# Designing a minibinder against a phage terminase small subunit

How can a small helical protein cover a surface where greasy side chains sit among charges and exposed loop backbone? The P27 family phage terminase small subunit from Rhodobacterales poses this problem: burying its hydrophobic groups also risks stripping water from their polar neighbours.

Target sequence: MVPLAEDGAQLHNLEERARVRLDEIRPEGLTGQLRWTFDRLALPLCHPTVDRLKPSNVFMFRQLCAAVVRHDRLTLELEELGETYESQTRNGKQIKARPEVAQLNETFRQIRALANDFGMTPAAERGLSSGGQMGFSFPDPNSPEGYLT

Starting binder sequence: SPADDDGRAAGEPVPPLVLTLALNAQLRMLPNIEELSDEEVVERYLDYVRRLFGPEVAESIARRLRRLLRRVVRAVKRARRRARQ

Co-folded model of the target and the binder:
Amino acid sequence: MVPLAEDGAQLHNLEERARVRLDEIRPEGLTGQLRWTFDRLALPLCHPTVDRLKPSNVFMFRQLCAAVVRHDRLTLELEELGETYESQTRNGKQIKARPEVAQLNETFRQIRALANDFGMTPAAERGLSSGGQMGFSFPDPNSPEGYLT
Amino acid sequence: SPADDDGRAAGEPVPPLVLTLALNAQLRMLPNIEELSDEEVVERYLDYVRRLFGPEVAESIARRLRRLLRRVVRAVKRARRRARQ
Repeated sequence: MVPLAEDGAQLHNLEERARVRLDEIRPEGLTGQLRWTFDRLALPLCHPTVDRLKPSNVFMFRQLCAAVVRHDRLTLELEELGETYESQTRNGKQIKARPEVAQLNETFRQIRALANDFGMTPAAERGLSSGGQMGFSFPDPNSPEGYLT
Repeated sequence: SPADDDGRAAGEPVPPLVLTLALNAQLRMLPNIEELSDEEVVERYLDYVRRLFGPEVAESIARRLRRLLRRVVRAVKRARRRARQ
């Protein structure tokens, strides 16, 4: 007896359509971490029930993915180098923040703004009138319960 | 090496920001979650994580974050009910 596969076949069909759409809309020249990140973040937006990526906005989505890759790289660099360094002044040595700290913070702000435009933030559910959080909070080193709230 | 340009090496953890963004995008794939139990929605989330990041990541997320997933599901259902007033 062959079981009815309509639910399973429909899910495979929808996912295959999302993959086809992803291949059609992906900008040229994506490699490495940027390609890996783009494919994983774009795929849910290419799902037929969402269909959020268009030629008109895919470049901005690429910029979101690039910012995410940059944020990950800056995080790793600061873990290795530390967030401060000594600088020589006329009055002796001073402790200063590395410029990568400011770059990390600016990159995170860019990520939040772009993610909001694509409905990828907790408060970005478009078409809903709600006062509550509706998603997963971004990671916050000062809030160990970020995933619980 | 070409392995350095393949994205993620075997065993390298998924960055939390990538995971967070992917999970939030997936919330938009489920417009009818009120027709499903909280557990059914959580299982669909975990199935999607498995398809995006592989079974080991999905099992880790299931063990660590199942309670969080349920809490997010309930919050979304509450918000969608209020929007229908």

The binder has an N-terminal loop followed by three helices, and each trial makes one or two swaps in the running best. All structures and binding effects here are computed rather than measured.

## Helix 1 and the N-terminal loop

How do the binder swaps L21V and Q26N affect the predicted favourability of binding? It drops sharply. In helix 1, L21 nestles against target L41, M120 and F138, while Q26 only grazes target P44. Valine may be too short for that hydrophobic cluster, but the variant cannot be placed reliably on the target, and neither swap is tested alone. The starting design remains the running best.

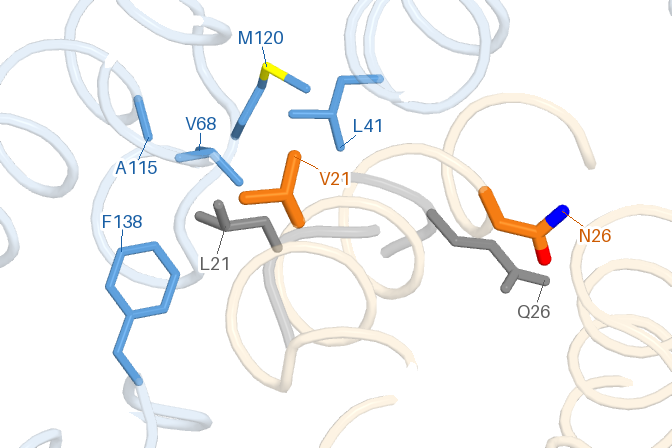
L21V and Q26N near target L41, M120 and F138, with old side chains gray, new ones orange and target residues blue. Dashes in these pictures mark polar contacts in a single prediction; some don't hold up in repeat predictions, and the text doesn't count them.

Is the D6E variant expected to bind more tightly or more loosely? Neither; it binds about as well in the prediction. This loop residue trades a faint touch on target W36 for one on G32, so neither acid appears to contribute much. The swap is dropped.

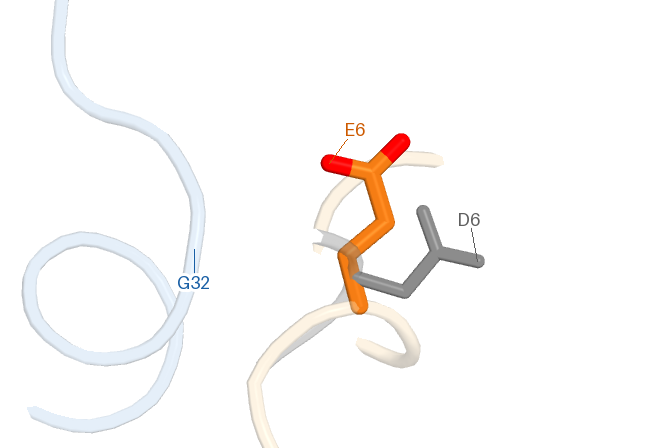
D6E beside target G32.

Would A3L improve our hit? Yes, it is a predicted improvement. Alanine at this loop position has no lasting contact, whereas leucine reaches target R40 and L43. Binder D4 also gains a backbone hydrogen bond to target R40, and binder D5 a salt bridge with it. The larger hydrophobic side chain plausibly anchors the loop. A3L is carried forward.

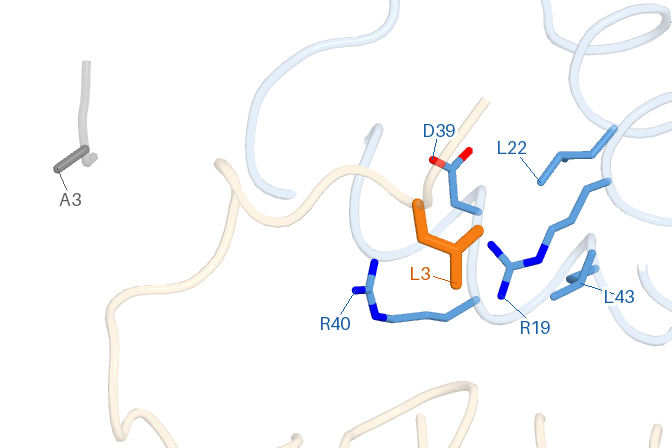
A3L near target R19, R40 and L43, with the old binder laid onto the new pose.

## The helical face and its flanks

What does N24H do to the computed favourability of binding? It is essentially unaffected. N24, in helix 1, hydrogen-bonds to the backbone of target M120 and F136. Histidine gives up those bonds and rests against target M120, T121 and P122 in a shifted pose. The new contacts may compensate, but the swap is not kept.

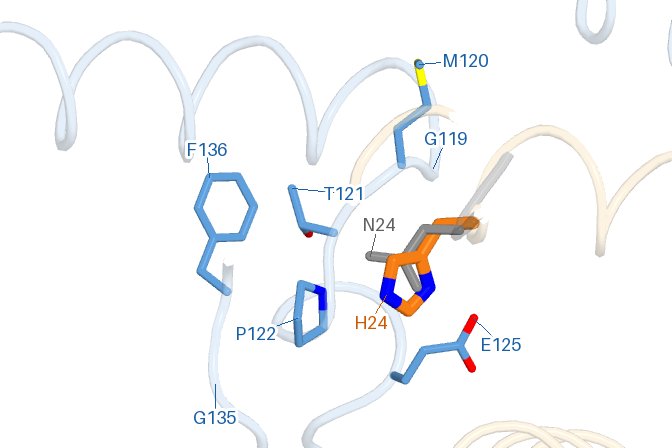
N24H among target M120, T121, P122 and F136.

Do M29F and Y48W tighten or loosen predicted binding? They loosen it. Phenylalanine in helix 1 keeps methionine's contacts with target P44 and H47 and adds V50, but the backbone hydrogen bond to target T49 disappears. In helix 2, tryptophan reaches beyond target P44 to L43 and H47, while binder L3 loses target L43. The larger rings may crowd this patch, and both are discarded.

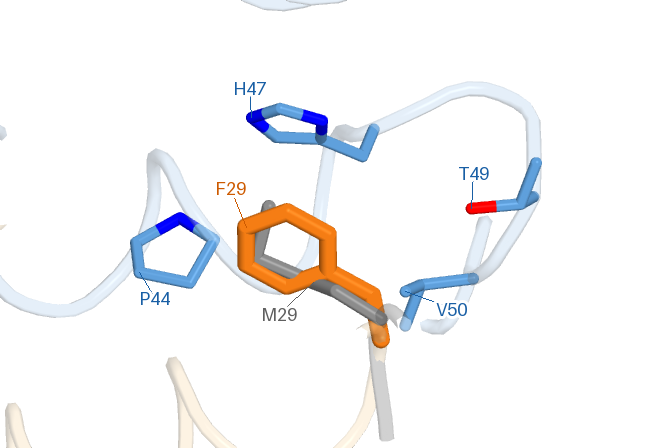
M29F beside target P44, H47, T49 and V50.

Would L3E with L65G improve on the running best? No, the prediction is a major setback. Glutamate loses leucine's hold on target R40 and L43, and glycine in helix 3 loses target L148 and T149. The pose shifts too. Lost hydrophobic packing and glycine's tendency to weaken helices could both contribute.

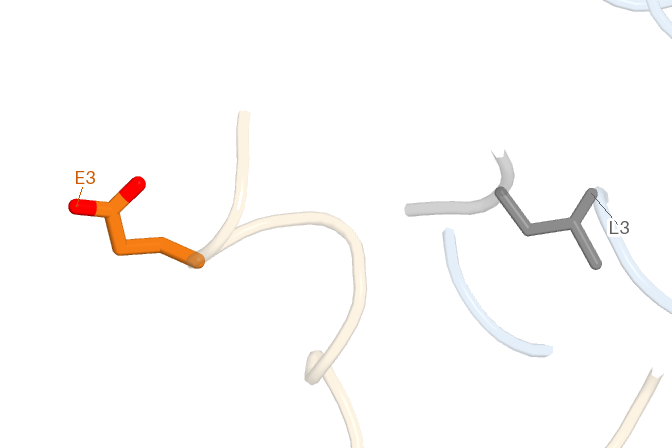
L3E, with the old binder laid onto the new pose.

How does modelled binding respond to L17I and L21A, both in helix 1? It becomes far less favourable. Position 17 keeps target I111 and exchanges H71 for V68 and F138. Alanine at 21 scarcely reaches target L41, M120 and F138, where leucine fits snugly, and the binder shifts. An underfilled cluster is a likely cause, although this pair cannot isolate it.

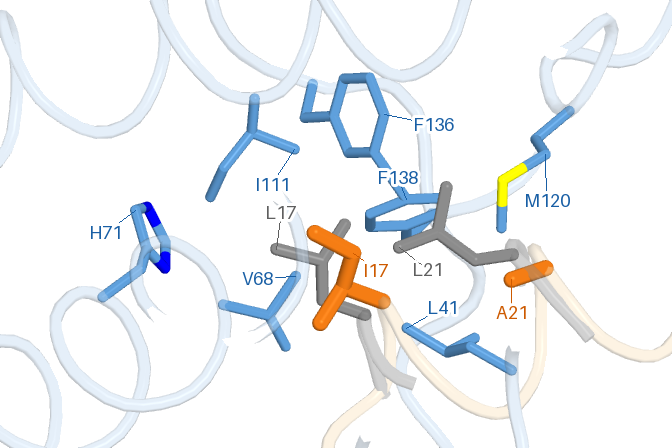
L17I and L21A among target L41, H71, I111, M120 and F138.

Should the variant with R28Q and V76I bind more tightly or more loosely? Neither; its predicted binding is about the same. In helix 1, glutamine preserves arginine's contacts with target V50 and G119 and adds hydrogen bonds to target R52 and the F118 backbone. Position 76, in helix 3, touches target M134 either way. Losses elsewhere, including binder M29's bond to target T49, may cancel the gains. Neither swap is kept.

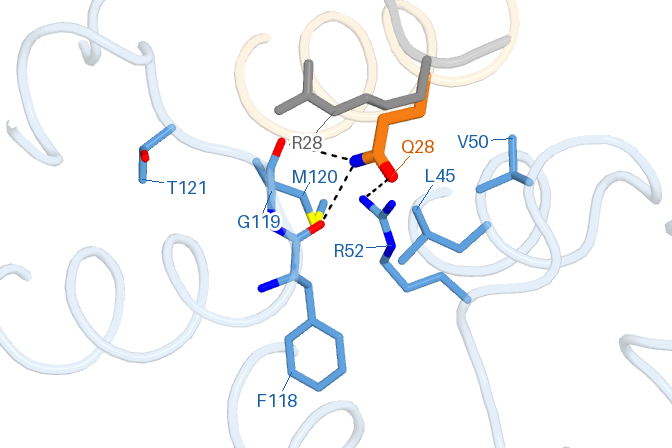
R28Q near target V50, R52, F118 and G119.

Would N24F with Y45N give us a better hit? No, a setback is predicted. Phenylalanine lies against target M120, T121 and P122 without asparagine's hydrogen bonds, while position 45 in helix 2 lets go of target F136. As the pose shifts, binder T20 and L23 also lose that ring, suggesting a poorer grip on the target loop.

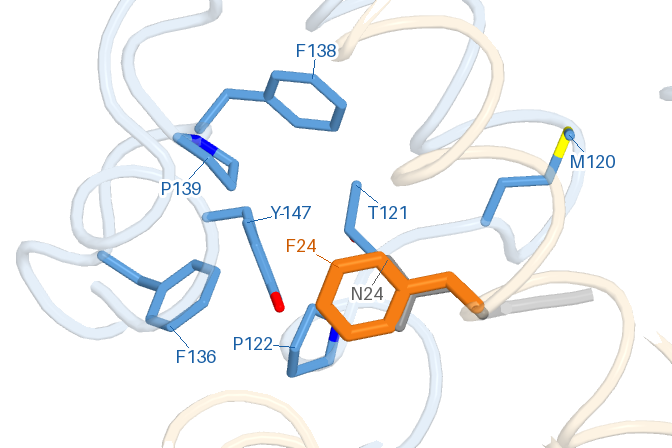
N24F near target M120, T121, P122 and F136.

## The loop beside target W36 and R40

How do D5Y and R8I affect the predicted favourability of binding? It falls steeply. In the running best, D5 pairs with target R40 and R8 lies against target W36. The variant replaces both charges with largely hydrophobic groups, but it yields no dependable pose, so contacts cannot show which swap matters.

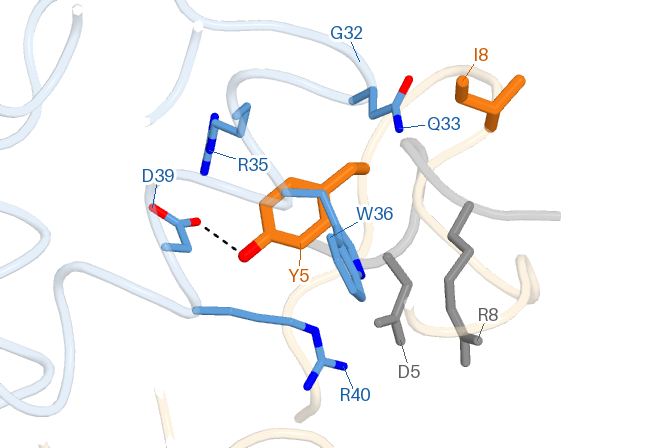
D5Y and R8I near target W36, D39 and R40.

Is binding expected to be tighter or looser with L3R and D5I? Looser, unfortunately. Neither new residue holds a steady contact, so the packing against target R40 and L43 and the salt bridge to R40 both vanish. Arginine at position 3 may be a poor match for a patch that is partly greasy and already positive.

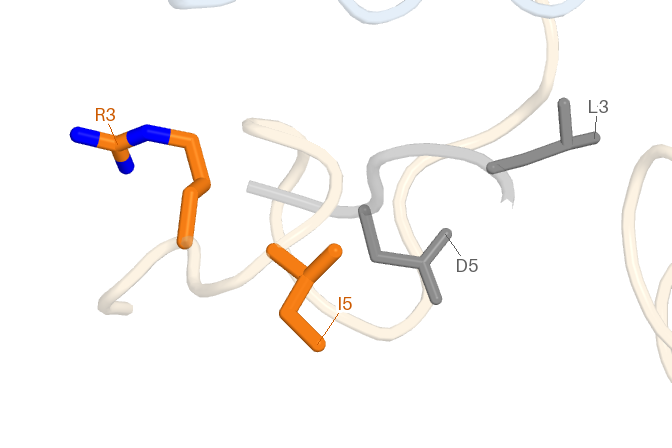
L3R and D5I, with the old binder laid onto the new pose.

## Around target M120 and F136

Would adopting G7E and N24L improve our hit? No, it is a large computed setback. G7 only brushes the target, whereas glutamate hydrogen-bonds to the backbone of target G32. Leucine at 24 touches target M120, T121 and P122 but cannot make asparagine's bonds. The pose shifts, and binder D4 and D5 release target R40, so the damage may involve both sites.

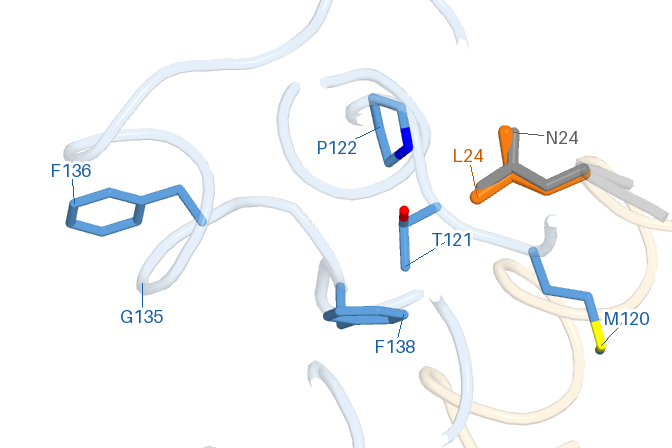
N24L among target M120, T121, P122 and F136.

What happens to the modelled favourability of binding with N24S and L27F? It goes down markedly. Serine retains target M120 but neither hydrogen bond, perhaps because it is too short. Position 27, also in helix 1, moves from skimming target M134 and G135 to skimming E125. Binder T20 and L23 again lose target F136.

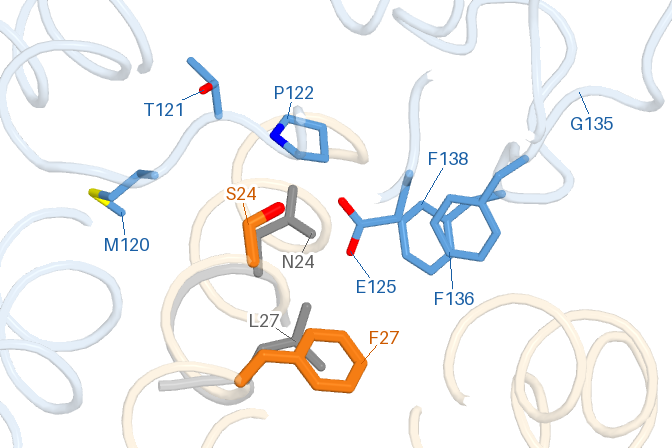
N24S and L27F near target M120, E125, G135 and F136.

Does N24L alone bind more tightly or more loosely than the running best? More loosely, by prediction. Leucine again trades the backbone bonds for contact with target T121 and P122, while binder L23 and L69 lose target F136. Since histidine is tolerated without those bonds, their loss cannot be the whole story; a purely nonpolar group may sit poorly beside this backbone. The milder decline also suggests that G7E adds harm in the earlier pair.

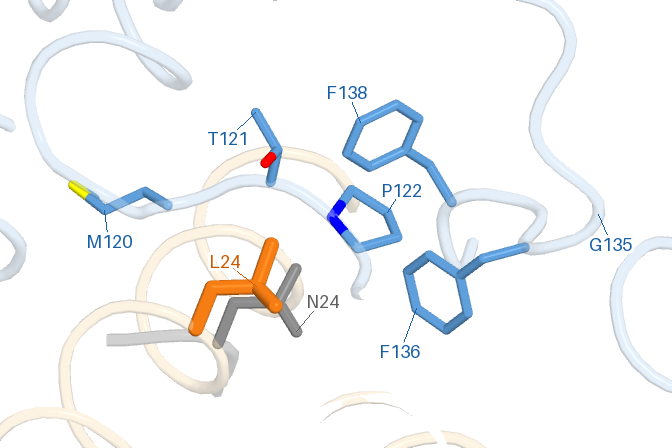
N24L beside target M120, T121, P122 and F136.

## The aromatic patches and the loop edge

Would L17I with L69F improve our hit? Yes, an improvement is predicted. Isoleucine keeps leucine's contacts with target H71 and I111 and adds F108. In helix 3, phenylalanine replaces leucine against target F136, bringing two aromatic rings together. Either swap could improve the packing, and both are carried forward.

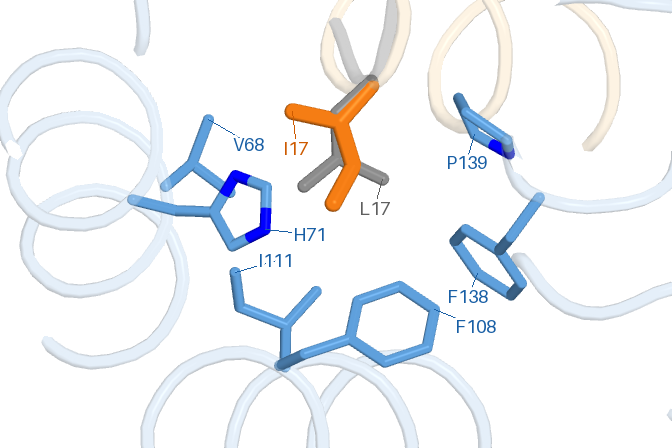
L17I among target H71, F108 and I111.

How does D5L affect the computed favourability of binding? It stays about level. The salt bridge to target R40 gives way to glancing contacts with target W36 and R40. That bridge therefore seems dispensable here, hinting that its loss alone does not explain the earlier setbacks involving D5. The swap is not kept.

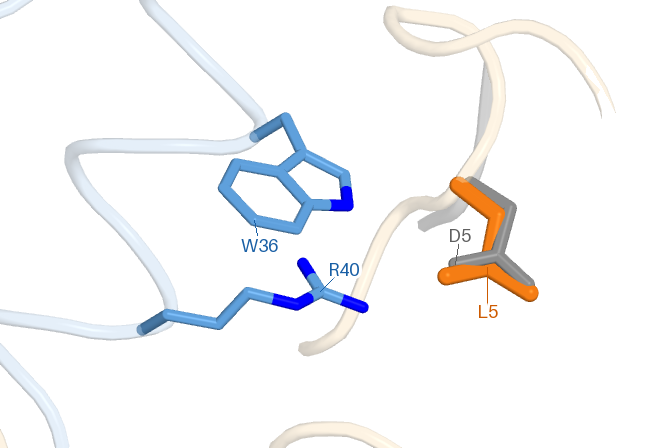
D5L beside target W36 and R40.

## What this target wants

The best design overall carries A3L, L17I and L69F. It is predicted to bind far better than the starting design, with a confidently modelled interface.

Final binder sequence: SPLDDDGRAAGEPVPPIVLTLALNAQLRMLPNIEELSDEEVVERYLDYVRRLFGPEVAESIARRLRRLFRRVVRAVKRARRRARQ

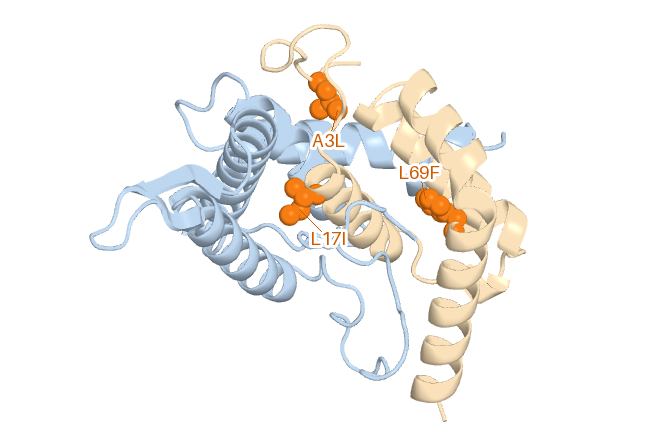
The final complex, with the target pale blue, the binder pale orange and side chains that differ from the start as orange spheres.

The predictions favour a hydrophobic face on binder helix 1, with L21 filling the cluster of target L41, M120 and F138. They favour binder I17 against target H71, F108 and I111 together with binder F69 against target F136, a benefit seen only as a pair. In the binder's loop, leucine at position 3 suits target R40 and L43, while the charge at position 5 appears optional.

At binder position 24, the predictions favour asparagine, which bonds to the backbone of target M120 and F136. Histidine is tolerated, and leucine is worse.

With less certainty, because the evidence comes from paired swaps, they argue against shrinking binder L21, charging position 3, placing serine or phenylalanine at 24, or enlarging M29 and Y48 together. Binder R8, Y45 and L65 are likewise safer left in place.